Tuning a nanobody against a thioredoxin family protein

The target is a thioredoxin family protein from Campylobacterota, possibly a single domain of it: MEVNLLKKIIKEKEAIIVYFSGENCSVCKVLQPKIKETIKNNFEKINFLEIKTEDYPLTCGEYSIFSIPTILVFLDGKEFARYGRNISIAQFIQNTSRPYNLLFG

The starting binder is a nanobody, numbered sequentially here rather than by an antibody scheme: EVQLQESGGGLVQAGGSLRLSCAASGSTSGISYWGWYRQAPGKQREVVAVISNGGSTIYVDSVKGRFTISRDNAKNTVYLQMNSLKPEDTAVYYCNVLTDTRFFKIEWGKGTLVTVSS

Structure prediction before any mutation:
Amino acid sequence: MEVNLLKKIIKEKEAIIVYFSGENCSVCKVLQPKIKETIKNNFEKINFLEIKTEDYPLTCGEYSIFSIPTILVFLDGKEFARYGRNISIAQFIQNTSRPYNLLFG
Amino acid sequence: EVQLQESGGGLVQAGGSLRLSCAASGSTSGISYWGWYRQAPGKQREVVAVISNGGSTIYVDSVKGRFTISRDNAKNTVYLQMNSLKPEDTAVYYCNVLTDTRFFKIEWGKGTLVTVSS
């Protein structure tokens, strides 16, 4: 994902998770479906985009991605939160619910 | 799922032109962006050009004025017209697509080699 295209998508979608992962990242493979299922069940208007860091190194630099997985949450075109491999799904839901409802509700 | 096939690469002298094609098949109705990327030996893959369904484009500065990305919607095909080619343009050129659904998908072609001799 080219940097300027990603910025455009983040702005256009109002709510999106950008999930930075890697081809040989076992934690990324386990966590990704959990994040997808969480937003399916709790946040129907949040979009999801996975970026493999091997494919887009300049984009990783632009967003200061120093480890994988990294979960960036954008609401209203702005980075609301970022989580690493130790994300608590319960805390993610709790933190995201009020801003989400204010944006769409 | 979308399958992509690039064509039109080859050997050309500096100052020459080539036209690359990327034909998409499969579940193509959700494609919102088409892109051309390139990777020279020993370098990272870089964007060349991107085009949206609405026709808006993005080019890397080094190809502006020389390369043109375009689409033929009836053929599910994107093109890259490459003019005034330089040896620095030598790379494997990859097509990709972005499918705009709630769960975005990126699909890559296998690539086509462009060699520009001086």
């Amino acid at each position: 994902m080219e940097v300027n295209l990603l910025k455009k998508i983040i702005k256009e979608k109002e709510a999106i998770i950008v999930y930075f992962s890697g081809e040989n990242c076992s934690v990324c493979k386990v966590l990704q479906p959990k994040i997808k299922e969480t937003i399916k069940n709790n946040f129907e208007k949040i979009n999801f985009l996975e970026i493999k860091t091997e494919d887009y190194p300049l984009t990783c630099g632009e967003y200061s991605i120093f480890s994988i997985p990294t979960i960036l949450v954008f609401l209203d075109g702005k980075e609301f939160a970022r989580y690493g491999r130790n994300i608590s799904i319960a805390q993610f839901i709790q933190n995201t619910s009020r801003p989400y409802n204010l944006l769409f509700g | 799922e979308v399958q992509l096939q690039e064509s039109g690469g080859g050997l050309v002298q500096a100052g020459g032109s080539l036209r690359l094609s990327c034909a998409a098949s499969g579940s193509t109705s959700g494609i919102s962006y088409w892109g051309w990327y390139r990777q020279a030996p020993g370098k990272q893959r870089e964007v060349v050009a991107v085009i949206s369904n609405g026709g808006s484009t993005i080019y890397v500065d080094s190809v502006k004025g020389r390369f043109t990305i375009s689409r033929d919607n009836a053929k599910n095909t994107v093109y890259l017209q490459m003019n005034s080619l330089k040896p620095e343009d030598t790379a494997v050129y990859y097509c990709n697509v972005l499918t705009d659904t709630r769960f975005f998908k990126i699909e890559w072609g296998k690539g086509t080699l462009v060699t520009v001799s001086s």

The site spans the target's N-terminal helix, the helix bearing Lys36 to Lys40, the strand from Asn47 to Ile51 and nearby loops. The binder's CDR3 runs along that strand, while its framework meets target Tyr56 and Pro57. All structures and binding outcomes here are computer predictions, not measurements. Each variant is built on the best so far, the working design, and compared with it.

1. What does p.Ile106Val do in CDR3? Predicted affinity falls. Isoleucine rests against target Met1 and Tyr56, whereas valine, one carbon shorter, only grazes Tyr56. Binder Asn96 also loses its hydrogen bond to that tyrosine, so the extra reach probably helps seat this region.

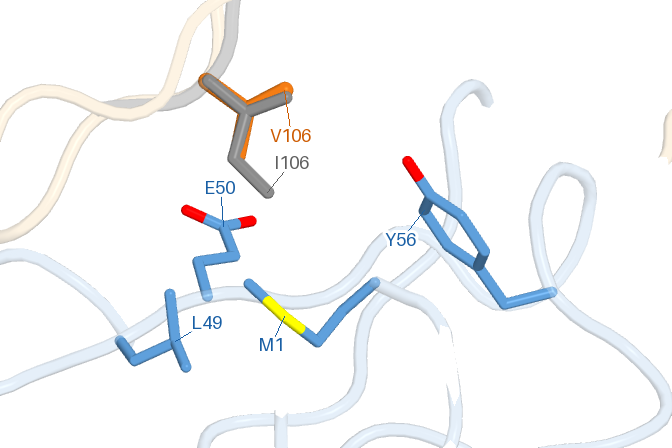
The p.Ile106Val mutation near target Met1 and Tyr56, with the old side chain gray, the new one orange and target residues blue. Throughout, dashed lines are the polar contacts of just the one model drawn; the discussion ignores those that don't recur across predictions.

2. How does p.Ser56Ile in CDR2 fare together with p.Phe103His and p.Ile106Val in CDR3? The calculation strongly disfavors the trio and finds no reliable pose. Binder Ser56 has no steady contact to lose, but Phe103 nestles among target Lys36, Ile39, Lys40 and Phe48. A more polar histidine may suit that patch poorly, though the three effects cannot be separated.

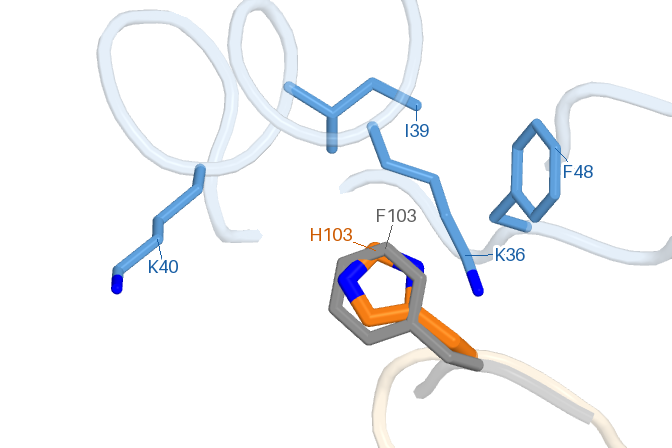
The p.Phe103His mutation beside target Lys36, Ile39, Lys40 and Phe48.

3. What comes of p.Leu98Ile in CDR3? It is predicted to be beneficial, and joins the working design. Both isomers lean on target Met1, and binder Phe104 loses a contact with target Asn47, so the contacts do not explain the gain.

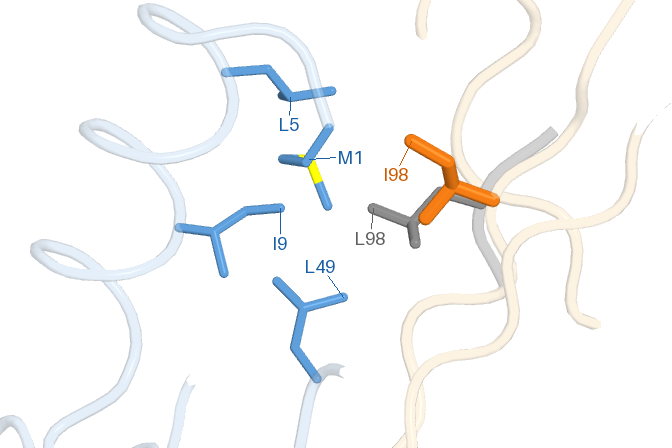
The p.Leu98Ile mutation near target Met1, Leu5, Ile9 and Leu49.

4. And p.Phe104Leu, further along CDR3? Predicted affinity falls sharply. Leucine keeps the backbone hydrogen bond to target Phe48, still touches Lys13 and Leu49, and adds Asn47, but misses Ile9 and Ile16. Binder Trp108 leaves target Tyr56, while binder Tyr33 and Ser56 pick up target Lys8. In this setting, the lost hydrophobic packing seems to outweigh the gains.

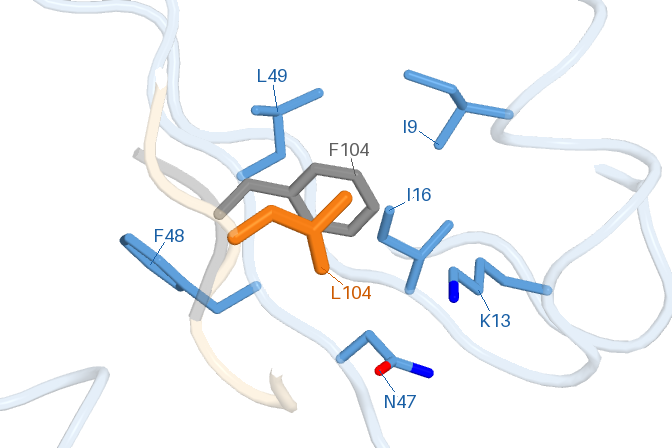
The p.Phe104Leu mutation among target Ile9, Lys13, Ile16 and Leu49.

5. What happens with p.Arg102Val in CDR3? It is predicted to be highly deleterious, leaving no credible complex. Arginine hydrogen-bonds to the backbone of target Ile39, Phe43, Glu44 and Ile46 and lies against Glu44, while its own backbone pairs with target Phe48. Valine's short, nonpolar side chain cannot donate such bonds, a likely cause.

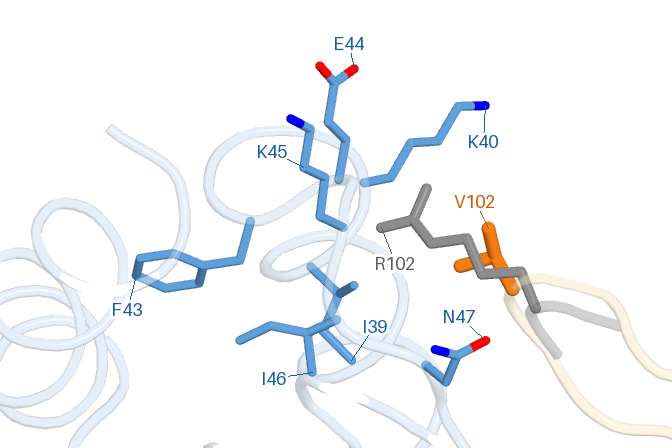
The p.Arg102Val mutation facing target Ile39, Phe43, Glu44 and Ile46.

6. How does p.Asn96Gly, at the base of CDR3, compare? It is heavily disfavored by the calculation, and the binding pose becomes uncertain. Glycine removes the amide that hydrogen-bonds to target Tyr56 and may also loosen the loop's footing.

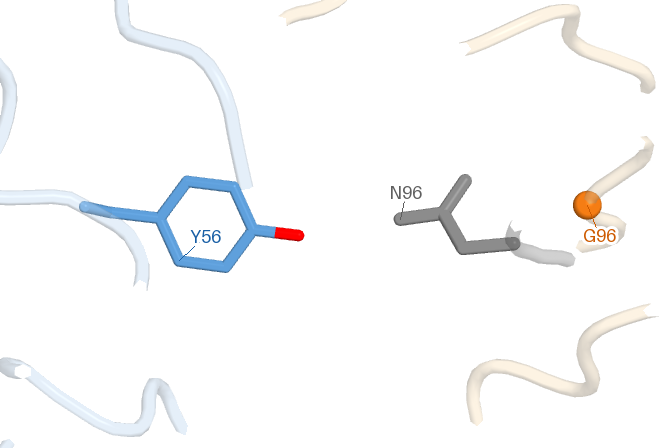
The p.Asn96Gly mutation next to target Tyr56.

7. What is the effect of p.Arg102Gly? Predicted affinity plunges, with no dependable pose. Glycine could in principle still pair with the backbone of target Phe48, which suggests that this pairing is not enough without a side chain reaching toward target Glu44.

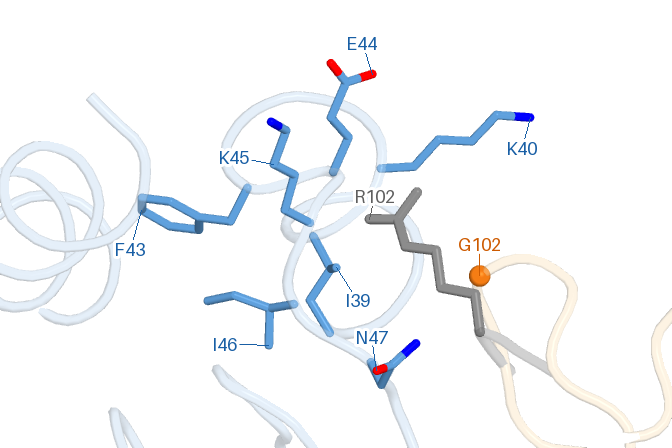
The p.Arg102Gly mutation near target Phe43, Glu44 and Ile46.

8. What about p.Arg102Tyr? The calculation strongly disfavors it and settles on no clear arrangement. Tyrosine is large and can donate a hydrogen bond, but its rigid ring probably cannot follow arginine's path to the target's backbone carbonyls.

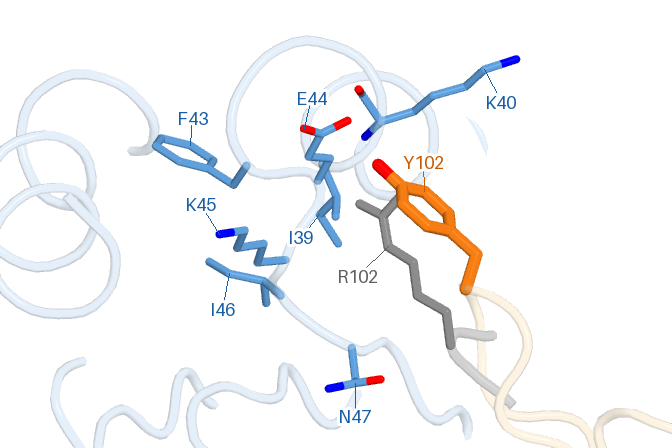
The p.Arg102Tyr mutation beside target Ile39, Phe43, Glu44 and Ile46.

9. Where does p.Phe103Pro lead? Predicted affinity drops steeply, and no trustworthy pose emerges. Proline gives up the aromatic ring lying against target Ile39 and Phe48. It also constrains the backbone between binder residues 102 and 104, which both pair with the target strand, so either change could be responsible.

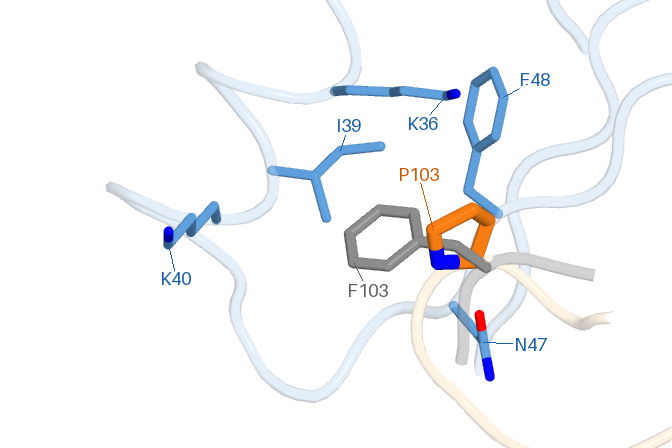
The p.Phe103Pro mutation near target Lys36, Ile39, Lys40 and Phe48.

10. How does p.Arg102Thr perform? It is predicted to be severely deleterious, and the complex cannot be placed with confidence. Threonine offers a hydroxyl, but presumably on too short a stalk to reach the target backbone around Glu44.

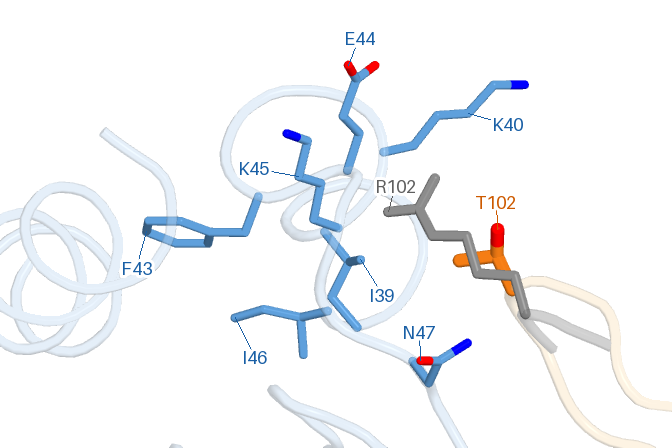
The p.Arg102Thr mutation opposite target Phe43, Glu44 and Ile46.

11. What follows from p.Thr101Gly in CDR3? The calculation favors it, and the working design now carries it alongside p.Leu98Ile. Threonine only brushes target Asn47, and glycine brushes Asn47 and Lys13. Such faint contacts explain little, but glycine's backbone freedom may ease the turn into the target strand.

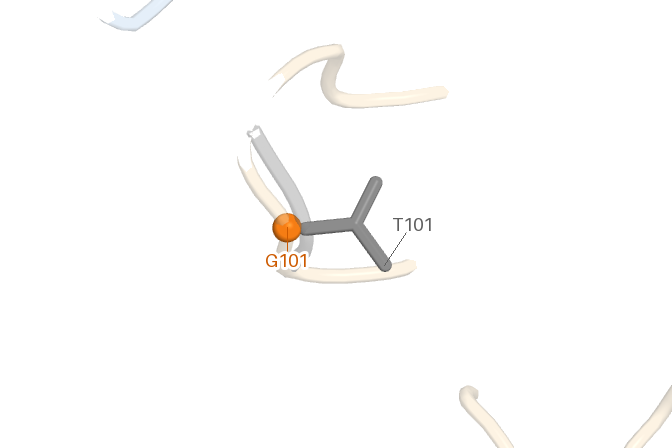
The p.Thr101Gly mutation, with no target residue close enough to draw.

12. What does p.Arg102Gln bring? Predicted affinity falls. Glutamine's amide keeps the hydrogen bonds to the backbone of target Phe43, Glu44 and Ile46, but not Ile39. Binder Tyr33, Val50 and Gly101 gain contacts with target Glu12, Leu5 and Asn47, respectively. However, binder Tyr37 and Asn96 let go of target Tyr56, and binder Arg45 loses its salt bridge to target Asp55. A long, flexible donor appears to preserve the pose, here at a cost.

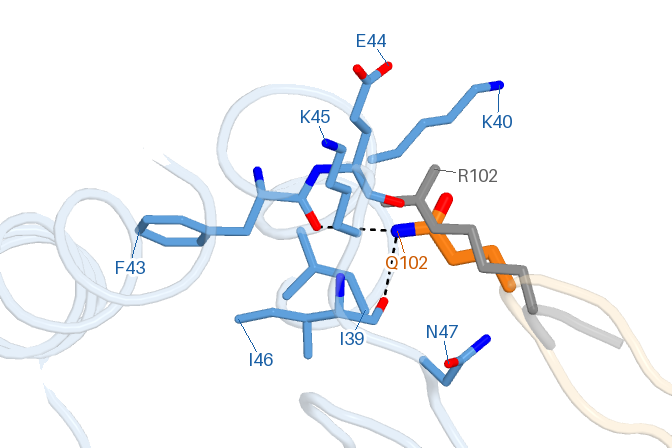
The p.Arg102Gln mutation with target Ile39, Phe43, Glu44 and Ile46.

13. How does p.Phe103Met turn out? It is strongly disfavored by the calculation, which yields no convincing pose. Methionine is hydrophobic but slender and flexible, so the patch around target Ile39 and Phe48 seems to need phenylalanine's broad, flat ring.

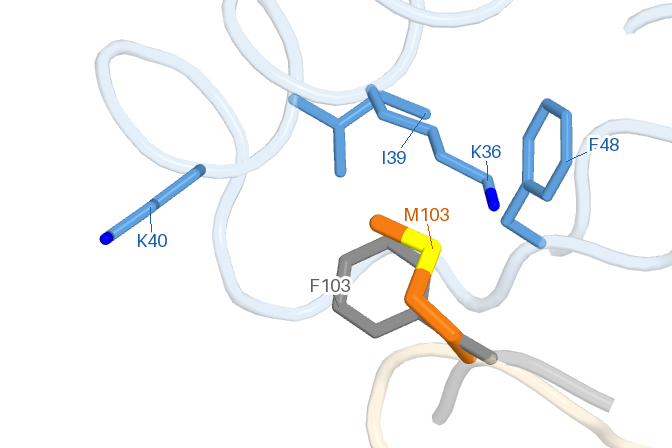
The p.Phe103Met mutation amid target Lys36, Ile39, Lys40 and Phe48.

14. What if p.Asn53Lys in CDR2 is combined with p.Ile98Leu and p.Arg102Lys in CDR3? The set is predicted to be deleterious. Binder residue 53 makes no lasting contact either way, and Leu98 touches target Ile9 as well as Met1. Lys102 lies against target Ile39 and Glu44, but of arginine's four side-chain bonds to the target backbone it keeps only the one to Glu44. That loss may matter, as may undoing the earlier gain at binder position 98.

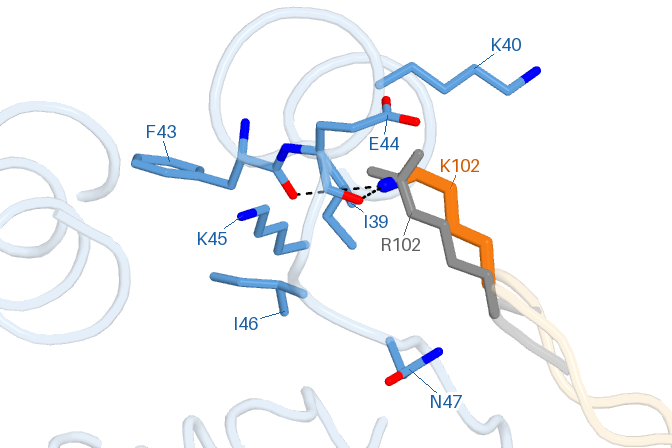
The p.Arg102Lys mutation near target Ile39, Phe43, Glu44 and Ile46.

15. What results from p.Ile58Glu in CDR2 together with p.Arg102Gln and p.Phe104Leu? Predicted affinity rises, and all three enter the working design. Binder residue 58 trades a glancing touch on target Glu2 for packing against Met1. Gln102 hydrogen-bonds to target Glu44, Ile46 and Asn47, Leu104 touches target Lys13, Asn47 and Leu49, and both still pair with Phe48. Binder Tyr33 gains target Lys8 and Glu12, and binder Tyr37 hydrogen-bonds to target Tyr56, although binder Ile98 and Phe103 lose target Met1 and Lys40, respectively. Both CDR3 mutations were disfavored singly, p.Phe104Leu before Gly101 was present, so context evidently matters. Glu58 is never tested alone, and no one mutation can take the credit.

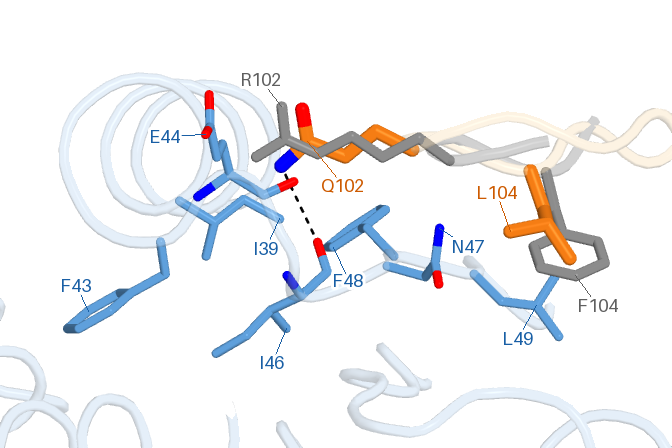
The p.Arg102Gln and p.Phe104Leu mutations along target Glu44, Ile46, Asn47, Phe48 and Leu49.

16. What does p.Ser56Asp do in CDR2? It is predicted to be neutral and is not kept. Serine now hydrogen-bonds to target Lys8, which aspartate only skims. Charge attraction might offset the lost bond, or this contact may simply matter little.

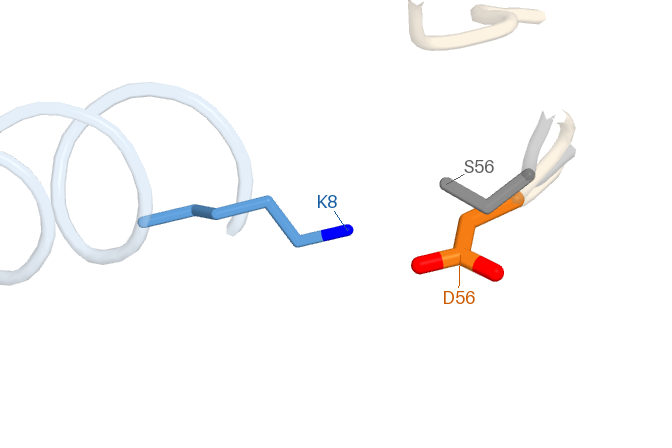
The p.Ser56Asp mutation beside target Lys8.

17. And p.Asn53Arg, also in CDR2? Predicted affinity is essentially unchanged, so the working design stays as it is. Neither side chain engages the target steadily, which probably explains the indifference.

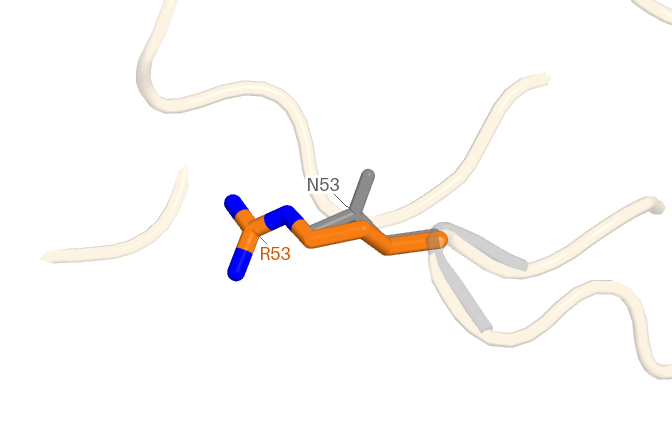
The p.Asn53Arg mutation, with no target residue near enough to show.

The best design overall is variant 15, carrying p.Ile58Glu, p.Leu98Ile, p.Thr101Gly, p.Arg102Gln and p.Phe104Leu. It has a confidently modelled interface and is predicted to bind far better than the starting nanobody.

Its sequence is: EVQLQESGGGLVQAGGSLRLSCAASGSTSGISYWGWYRQAPGKQREVVAVISNGGSTEYVDSVKGRFTISRDNAKNTVYLQMNSLKPEDTAVYYCNVITDGQFLKIEWGKGTLVTVSS

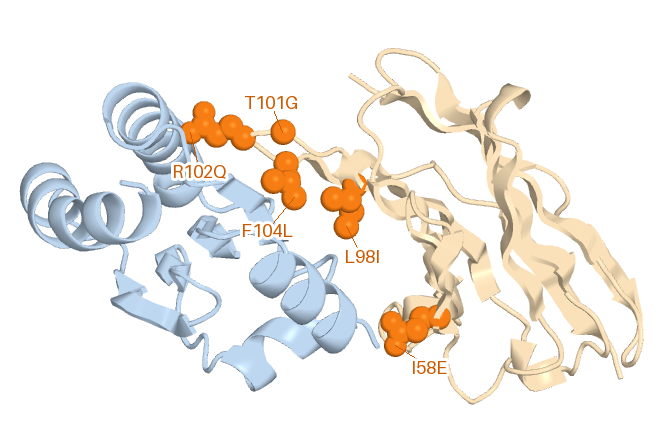
The whole final complex, with the target pale blue, the binder pale orange and side chains that differ from the start as orange spheres.

Against this target, the predictions favor a CDR3 whose residues 102 and 104 pair with the backbone of target Phe48. Binder position 102 wants a long, flexible hydrogen-bond donor aimed at the target backbone around Glu44 and Ile46: arginine, or glutamine when accompanied by Glu58 and Leu104. Position 103 wants phenylalanine against target Lys36, Ile39 and Phe48. Position 104 wants a hydrophobic side chain by target Lys13 and Leu49, with leucine favored only in that same combination.

Around this core, the calculation prefers the binder's Asn96 and Ile106 against target Tyr56, isoleucine at 98 and glycine at 101, and is indifferent to the single mutations tried at 53 and 56. It argues against short or ring-bearing residues at binder position 102, methionine or proline at 103, and trimming the side chains at 96 or 106.